The target, a DUF1398 domain-containing protein from Hyphomicrobiales: MNTATIAECMTASFADTPFPLVVQKLAGAGVVSYRTDLMALRNTYYDGGSESFDERVPLADAPAIAATFDAGGVAETVKAIQRREIGYAEFLRRIMAAGCASYEVFFGGRKAVYVGRDGNAYVEPFPAAKT

The starting antibody Fv, heavy and light variable domains: VH: QVQLQQSGAELMNPGASVKISCKSTGYSSKPFIAEWVKQRPGHGLEWMGEIALNFGIVNHNEKFKGKAIFTADASSNTAYMELSSLTSEDSAVYYCARQLGFEIYVLAYWGQGTLVTVSA VL: DVLMTQTPLSLPVSLGDQASISCRSSQTLRKSNGNARLEWYLQKPGQSPKLLIYKESNRASGVPDRVSGSGSGTDFTLKISRVEAEDLGVYYCFQNSFLPSTFGGGTKLEIK

Backbone model:
């Protein structure tokens, strides 16, 4: 994986670069999936083999993660960032306040999976055209 | 230099469907986001939506949801837009456009446009 | 959706005049990072639109110094200090801060 490119994508995300551009750039760097651990504020990126790369999520003043997972609150927050109503830092704060402890983005599966402290989950497919 | 080549003009009957292509050629080998823009005579420009060629991530203008379907073939750097149930209101020039680079997401490069004419 | 209101609809000028085109958004385009994604495009007859200005005031490559943009979150202006024949056509403002992205209605810059 090209770790310099992955680091540029983190910077771009906090500069509110649209998710479709970030995903395409990460894929070009060799990433096939990544996990954001909001309890540790750490991303782990995976290639199609056994390689991984970790980096910090530079979120200032991160809120506490709520004990109860609010799937509706996560879904509304996803809708807000997709409409560009909020930026990536605010997106992270809102899903943490909604009880999201981690999420994973799967490029092959074209989805993200948001998971709470209690193991409840919300699955969000990439926005797609009808095939 | 990046170029966007669109498919040729189409003369269509009401109720038919049409598929317009937009191929990116030139310097960049990286996938792009194709933006689709409608221009009716006398009505100016209207953003229809976009597709990221890798992974098929789509954002629609709700006005065109159900009218326009965006697809892509990332291996050939080609985006497609299919218009269904054509009416006279669909008679327009349709443009594709793409961003300049990773950090600048503007309509930097435009195709030549595709005229769609729906007969009365 | 963000409504973009352009004035005037038509702007007749003599060559060498100054020209000013206004665009107003129905809500602030300024995001938390302080930037507004407001863009200006020129469409000449029989041609595709071309980018002139992005992020309110940045000139695209090849755009002459006589073309400038400014803005204040909801009110945006494109100015041409000395109009030349190559400046004639229809100008569109475009907001790309919120989806759906929206165009203004256009302003035709034409000779008197």
């Amino acid at each position: 994986m090209n770790t310099a490119t992955i680091a540029e994508c983190m910077t771009a995300s906090f500069a509110d670069t649209p998710f479709p551009l970030v995903v395409q750039k990460l894929a070009g760097a060799g990433v096939v999936s990544y996990r954001t651990d909001l309890m540790a504020l750490r991303n782990t990126y995976y290639d199609g083999g056994s390689e991984s790369f970790d980096e910090r999520v530079p979120l200032a003043d991160a809120p506490a993660i709520a004990a109860t997972f609010d799937a509706g609150g996560v879904a509304e927050t996803v809708k807000a960032i997709q409409r560009r109503e909020i930026g990536y830092a605010e997106f992270l704060r809102r899903i943490m306040a909604a009880g999201c402890a981690s999420y994973e983005v799967f490029f092959g599966g074209r989805k993200a999976v948001y998971v709470g402290r209690d193991g409840n989950a919300y699955v969000e497919p990439f926005p797609a055209a009808k095939t | 230099q990046v170029q966007l080549q669109q498919s040729g003009a189409e003369l269509m009957n009401p109720g038919a469907s049409v598929k317009i292509s937009c191929k990116s050629t030139g310097y960049s080998s990286k996938p792009f986001i194709a933006e689709w823009v409608k221009q009716r005579p006398g009505h100016g420009l209207e953003w229809m939506g976009e597709i990221a060629l890798n992974f098929g991530i789509v954002n629609h203008n709700e006005k065109f949801k159900g009218k326009a379907i965006f697809t892509a073939d990332a291996s050939s750097n080609t985006a497609y837009m299919e218009l269904s149930s054509l009416t006279s209101e669909d008679s327009a020039v349709y443009y594709c456009a793409r961003q300049l680079g990773f950090e600048i997401y503007v309509l930097a490069y435009w195709g030549q446009g595709t005229l769609v004419t729906v007969s009365a | 959706d963000v409504l973009m209101t352009q004035t005037p609809l038509s702007l007749p000028v003599s060559l060498g005049d100054q020209a000013s085109i206004s665009c107003r958004s129905s809500q602030t385009l300024r995001k938390s990072n302080g930037n507004a994604r407001l863009e200006w495009y020129l469409q000449k007859p029989g041609q595709s639109p071309k980018l002139l200005i992005y992020k309110e005031s940045n000139r695209a490559s090849g755009v002459p110094d006589r073309v400038s943009g400014s803005g204040s979150g909801t009110d945006f202006t494109l100015k041409i200090s000395r109009v030349e024949a190559e400046d004639l056509g229809v100008y569109y403002c475009f907001q790309n801060s919120f989806l759906p992205s929206t165009f203004g209605g256009g302003t035709k810059l034409e000779i008197k």

The site centered on a target helix carrying P20, L21, Q24 and K25, with the heavy chain's CDR-H2 reaching toward F126 and P127 and the light chain lying near R83 and R84. Numbering is sequential along each chain; antibody residues are labeled heavy or light, and unlabeled residues belong to the target. All structures and binding effects here were computed, and none was measured.

Trial 1 applied heavy K30N + light F98K to the starting design. The lysine, in CDR-H1, had no lasting contact, while the phenylalanine, in CDR-L3, rested against E85. With both mutations, predicted engagement was enhanced, and the pair became the baseline, the best design so far. Heavy N30 hydrogen-bonded to K25 and light K98 only grazed R83 and R84. Removing a positive charge near K25 may have helped.

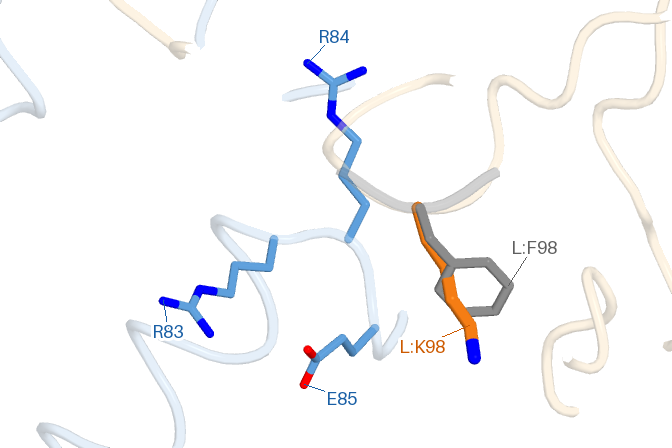
Light F98K beside R83, R84 and E85, with the old side chain gray, the new one orange and target residues blue, as in every close-up. Only one of the repeated predictions is pictured each time, with dashes for its possible hydrogen bonds; the text follows the consensus of the predictions, so the two can differ.

Trial 2 tested heavy P31E, replacing a proline that lay against L21, Q24 and K25. The result was a predicted improvement in binding, and the mutation was kept. The glutamate formed a salt bridge with K25, and that charge pairing probably explained the gain.

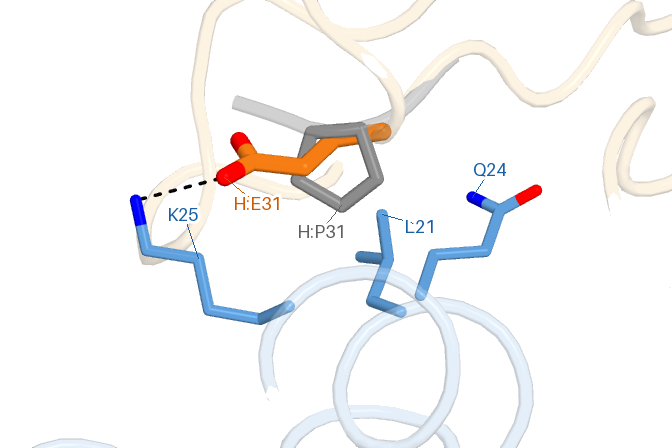
Heavy P31E with L21, Q24 and K25.

Trial 3 combined heavy G56E + F102L with light N33S. The glycine skimmed R110 and P127 to A129, the CDR-H3 phenylalanine sat among C9, A12, T17, L21, V22 and K25, and the asparagine hydrogen-bonded to D16. This set came out as probably tighter in the model and became the baseline. Heavy L102 filled the same largely hydrophobic patch, reached E8 and bonded to T17 through its backbone. Light S33 kept the D16 bond, and heavy E56 put a negative charge near R110. Their contributions could not be separated.

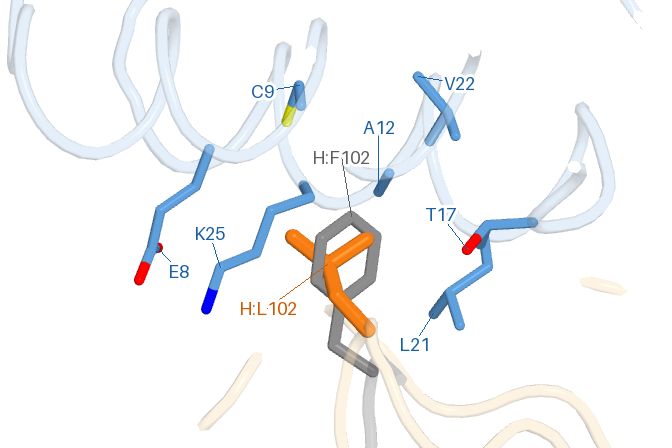
Heavy F102L among E8, C9, A12, T17, L21, V22 and K25.

Trial 4 made heavy A52V, at a CDR-H2 alanine nestled against Q24. The thing to know is that it greatly weakened the predicted interaction. Valine added contact with P20, but the backbones of heavy E31, L53 and N54 lost their hydrogen bonds to Q24. The extra bulk likely pushed the loops out of position.

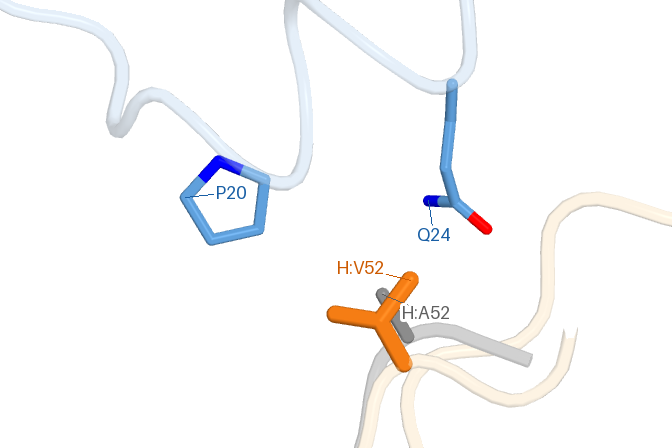
Heavy A52V next to P20 and Q24.

Trial 5 joined heavy I33L + Y105P to light R37S + K98R. The isoleucine touched P20 and L21, the tyrosine covered P18 and L21, the arginine bonded to the backbone of A15 and D16, and the lysine brushed R83 and R84. The computed effect was unfavorable. Heavy L33 kept its partners and light R98 bonded to the E85 backbone, but heavy P105 lost L21 and light S37 disengaged. Either loss could have mattered.

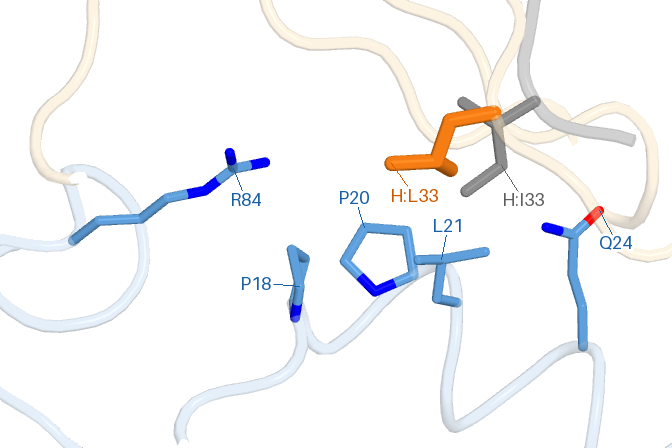
Heavy I33L with P18, P20, L21, Q24 and R84.

Trial 6 tried heavy A52L with light S32T + N35S. The alanine adjoined Q24, the serine was just within reach of E90, and the asparagine bonded to the A15 backbone. The variant was predicted to be much the weaker binder. Light T32 changed little and light S35 let go of A15. Heavy L52 reached P20 while neighboring backbone bonds to Q24 broke, again suggesting crowding.

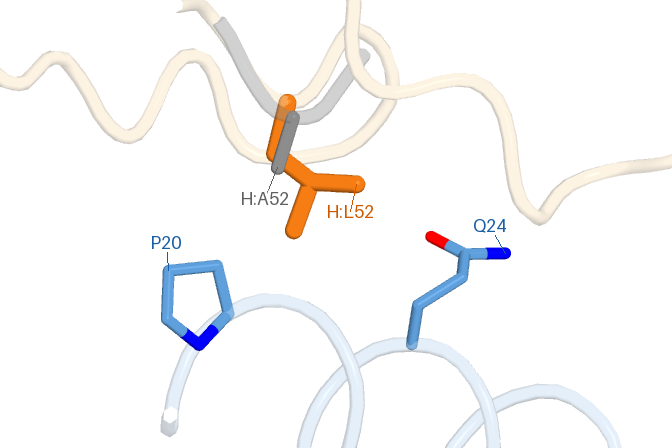
Heavy A52L next to P20 and Q24.

Trial 7 introduced heavy N54L + V106S and light S32E + R37F. The asparagine met Q24 by contact and a backbone bond, the valine had no consistent partner, the serine lay near E90, and the arginine bonded to A15 and D16. Predicted engagement was enhanced, and all four were carried forward. Heavy L54 kept Q24 and added a backbone bond to R110, while heavy S106 stayed uninvolved. Light E32 formed a salt bridge with R93 despite nearby E90, and light F37 leaned on D16. The new polar links may have supplied the gain.

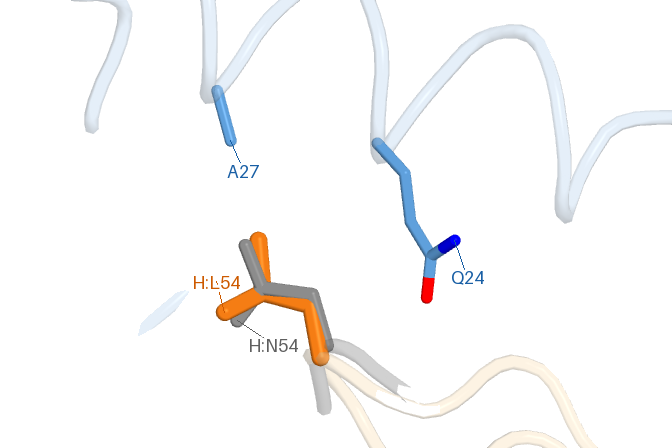
Heavy N54L beside Q24 and A27.

Trial 8 paired heavy A52N with light S97L. The alanine now only grazed P20 and Q24, as the serine did R84. The result was a large predicted loss of binding. Light L97 remained peripheral. Heavy N52 hydrogen-bonded to Q24 and the P20 backbone, but heavy L53 and L54 lost their backbone bonds to Q24. Even a polar side chain seemed too large here.

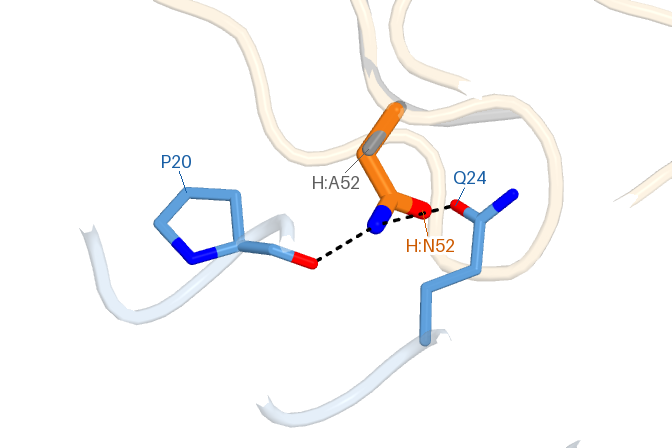
Heavy A52N next to P20 and Q24.

Trial 9 made heavy L102F with light E32S + F37Y + K98F. The leucine occupied the patch around C9 and L21, the glutamate paired with R93, the phenylalanine touched D16, and the lysine skirted R83 and R84. The model flagged this set as probably looser than the baseline. Heavy F102 gave up V22 and the T17 backbone bond, light Y37 bonded to A15 and D16, and light F98 met R84 and E85. The R93 salt bridge disappeared, one plausible cost.

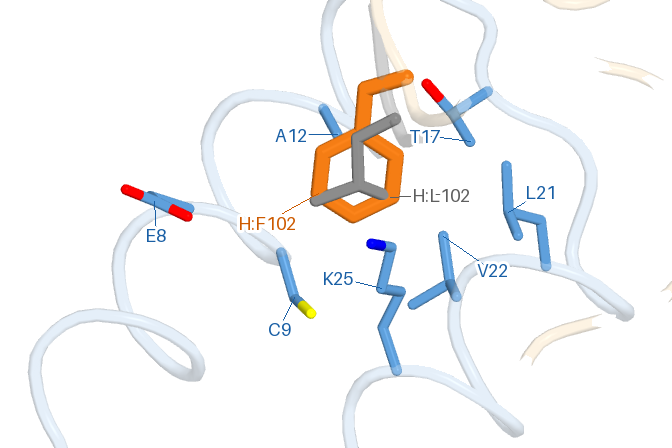
Heavy L102F among E8, C9, A12, T17, L21, V22 and K25.

Trial 10 combined heavy A52E + I57V + V58T with light F37I. The alanine sat near P20 and Q24, and the isoleucine touched F19, P20, F126 and P127. The valine shared a backbone bond with P127, and the phenylalanine lay on D16. Together, the mutations sharply weakened the predicted interaction. Heavy E52 bonded to Q24 as heavy N30 and L53 released it. Heavy V57 lost F19 and F126, heavy T58 lost the P127 bond, and light I37 lost contact. Crowding and thinner hydrophobic packing may both have contributed.

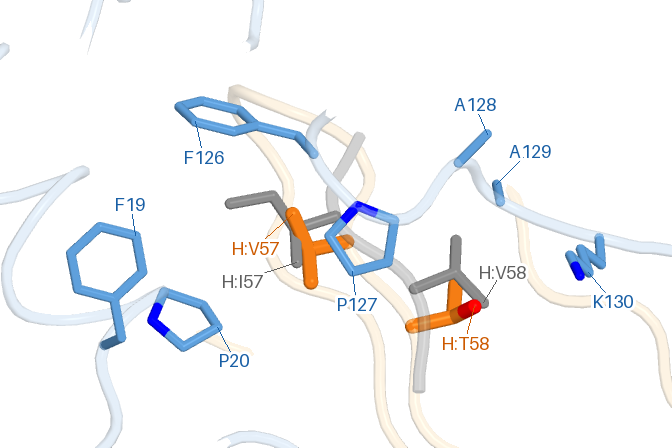
Heavy I57V + V58T with F19, P20 and F126 to K130.

Trial 11 tested heavy L102F alone, replacing the leucine that touched E8, C9, A12, L21, V22 and K25. The computed effect was about nil, and leucine stayed. Phenylalanine covered much the same surface, so either hydrophobic residue apparently fit. That pointed to the light-chain mutations as the likelier problem in trial 9.

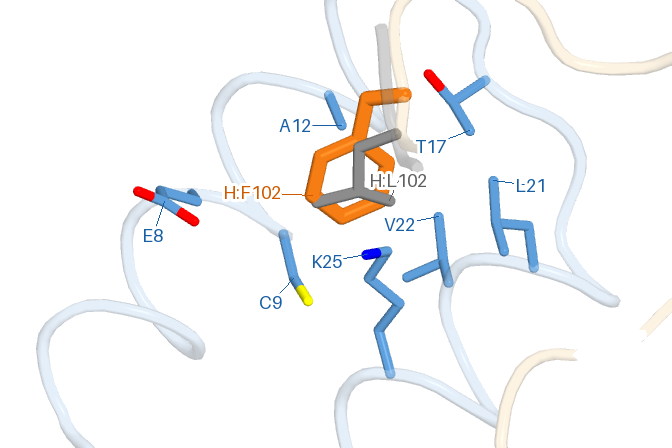
Heavy L102F, made alone, among E8, C9, A12, T17, L21, V22 and K25.

Trial 12 made heavy F55V + Y105P with light F37I. The heavy-chain phenylalanine spanned V23, Q24, A27, F107 and F126, the tyrosine covered P18 and L21, and the light-chain phenylalanine touched D16. This variant was predicted to be the weaker binder. Heavy V55 kept its backbone bonds but rested only on V23 and F107, heavy P105 hardly reached the target, and light I37 shifted to P18. The smaller side chains probably left hydrophobic surface uncovered.

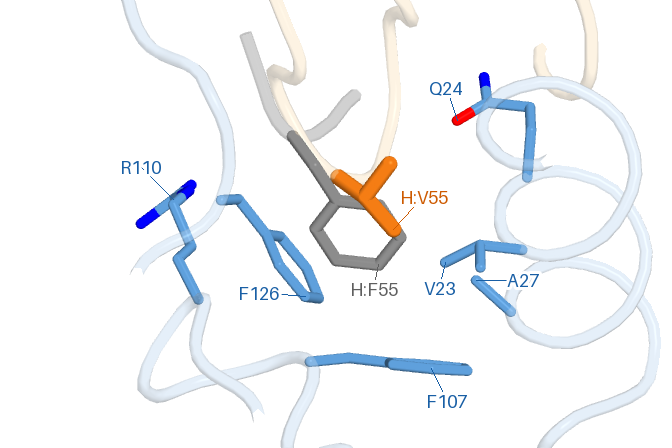
Heavy F55V with V23, Q24, A27, F107, R110 and F126.

Trial 13 applied heavy E31D + E56K + G101V and light S33D. The glutamates formed salt bridges with K25 and R110, respectively, the glycine skimmed L21, and the serine touched A15 and bonded to D16. Predicted engagement was severely impaired. Heavy D31 kept its salt bridge and heavy V101 added little. However, heavy K56 faced positive R110, and light D33 lost its hold on A15 and negative D16. Like-charge repulsion was a likely cause.

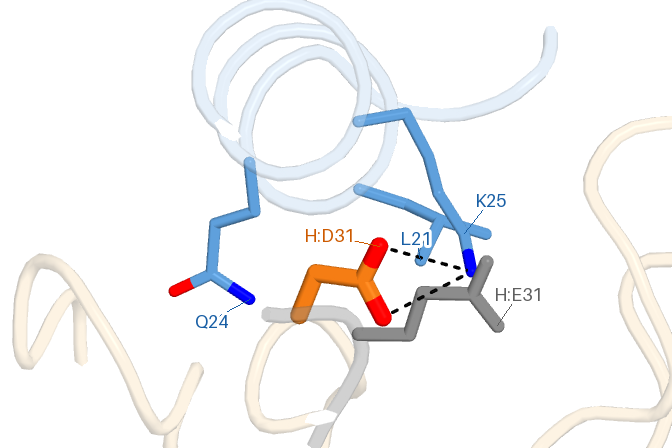
Heavy E31D with L21, Q24 and K25.

Trial 14 tested light F37R, at the CDR-L1 ring resting on D16. The result was essentially no change in predicted binding, and phenylalanine stayed. Arginine hydrogen-bonded to T17 and the backbone of A15 and D16, apparently an even trade for the ring's contact. The gain in trial 7 therefore probably came from its other mutations.

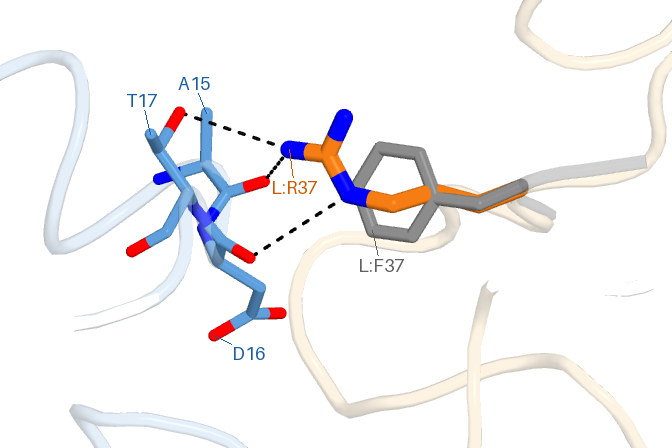
Light F37R beside A15, D16 and T17.

Trial 15 joined heavy E31T + I57V + L102Y to light K98Y. The glutamate paired with K25, the isoleucine lay among F19, P20, F126 and P127, the leucine filled the C9 patch, and the lysine brushed R83 and R84. The set was flagged as probably far looser in the model. Heavy T31 lost the salt bridge, heavy V57 lost F19 and F126, and light Y98 stayed marginal. Heavy Y102 hydrogen-bonded to E8 but left C9, A12 and V22, so its hydroxyl may have suited the patch poorly, though no single loss could be blamed.

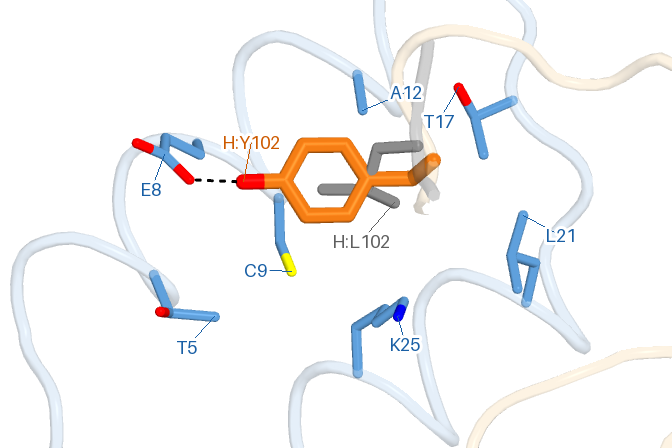
Heavy L102Y with T5, E8, C9, A12, T17, L21 and K25.

Trial 16 combined heavy A52V + Y105T with light F37L. The alanine was close to P20 and Q24, the tyrosine covered P18 and L21, and the phenylalanine met D16. These mutations greatly weakened the predicted interaction. Heavy T105 kept only L21, and light L37 moved to P18. Heavy V52 pressed against P20 and Q24, and backbone bonds to Q24 broke again. Given trial 4, the valine alone could have explained the drop.

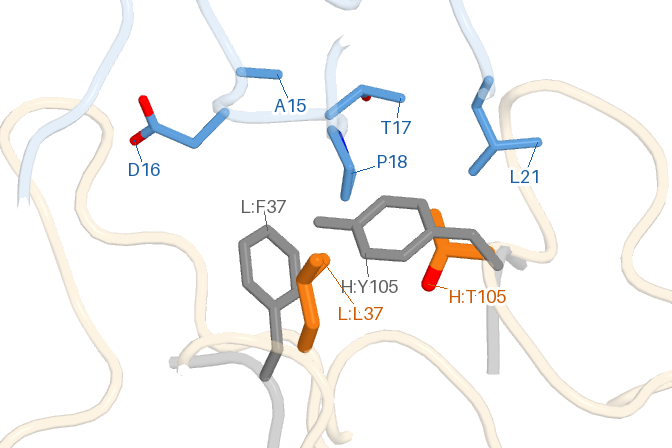
Heavy Y105T and light F37L with A15, D16, T17, P18 and L21.

Trial 17 made heavy Y105P with light S33N + K98F. The tyrosine lay over P18 and L21, the serine engaged A15 and D16, and the lysine grazed R83 and R84. The computed effect was unfavorable. Light N33 bonded to D16 and the F14 backbone, and light F98 touched R84 and E85, while heavy P105 scarcely reached L21. Every variant lacking this tyrosine had fared worse, suggesting its ring mattered, though it was never changed alone.

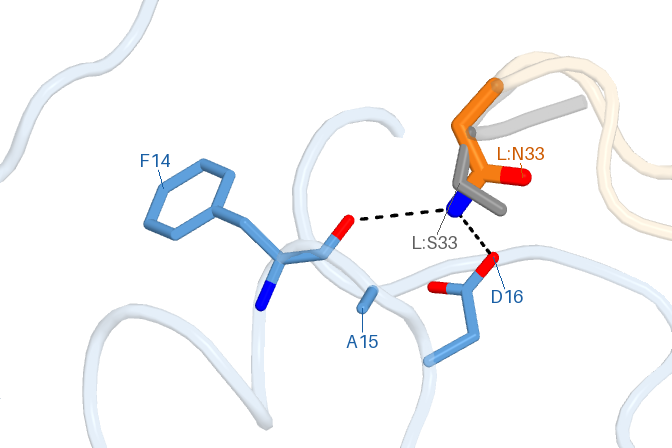
Light S33N beside F14, A15 and D16.

The best design overall came from trial 7. It carried heavy K30N + P31E + N54L + G56E + F102L + V106S and light S32E + N33S + R37F + F98K, and was predicted to bind far better than the start, with a confidently modeled interface.

Its sequence: VH: QVQLQQSGAELMNPGASVKISCKSTGYSSNEFIAEWVKQRPGHGLEWMGEIALLFEIVNHNEKFKGKAIFTADASSNTAYMELSSLTSEDSAVYYCARQLGLEIYSLAYWGQGTLVTVSA VL: DVLMTQTPLSLPVSLGDQASISCRSSQTLRKESGNAFLEWYLQKPGQSPKLLIYKESNRASGVPDRVSGSGSGTDFTLKISRVEAEDLGVYYCFQNSKLPSTFGGGTKLEIK

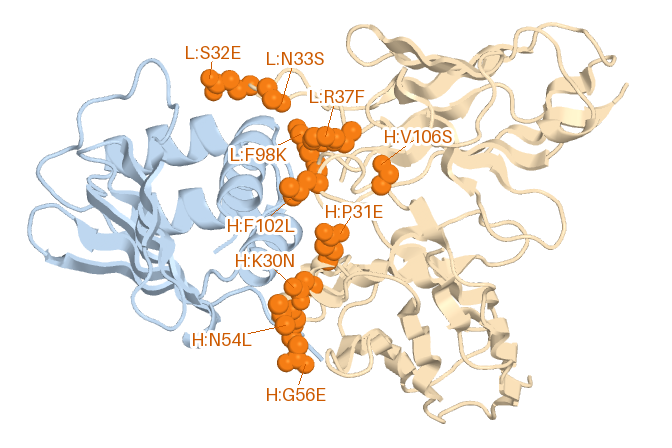
The final complex, with the target pale blue, the binder pale orange and side chains that differ from the start as orange spheres.

Against this target, the predictions favored keeping heavy A52 small, so that the surrounding backbone could hydrogen-bond to Q24. Every larger replacement tried came with a steep predicted loss, even when it made new contacts. They also favored acidic side chains facing the target's basic ones: most clearly heavy E31 at K25, and less certainly heavy E56 at R110 and light E32 at R93.

The modeled hydrophobic contacts came from heavy I33, F55, I57, L102 and Y105. Leucine or phenylalanine served at heavy 102, and phenylalanine or arginine at light 37. On the evidence of combined mutations, the predictions argued against shrinking heavy F55, I57 or Y105, placing a positive charge beside R110, or placing a negative one beside D16.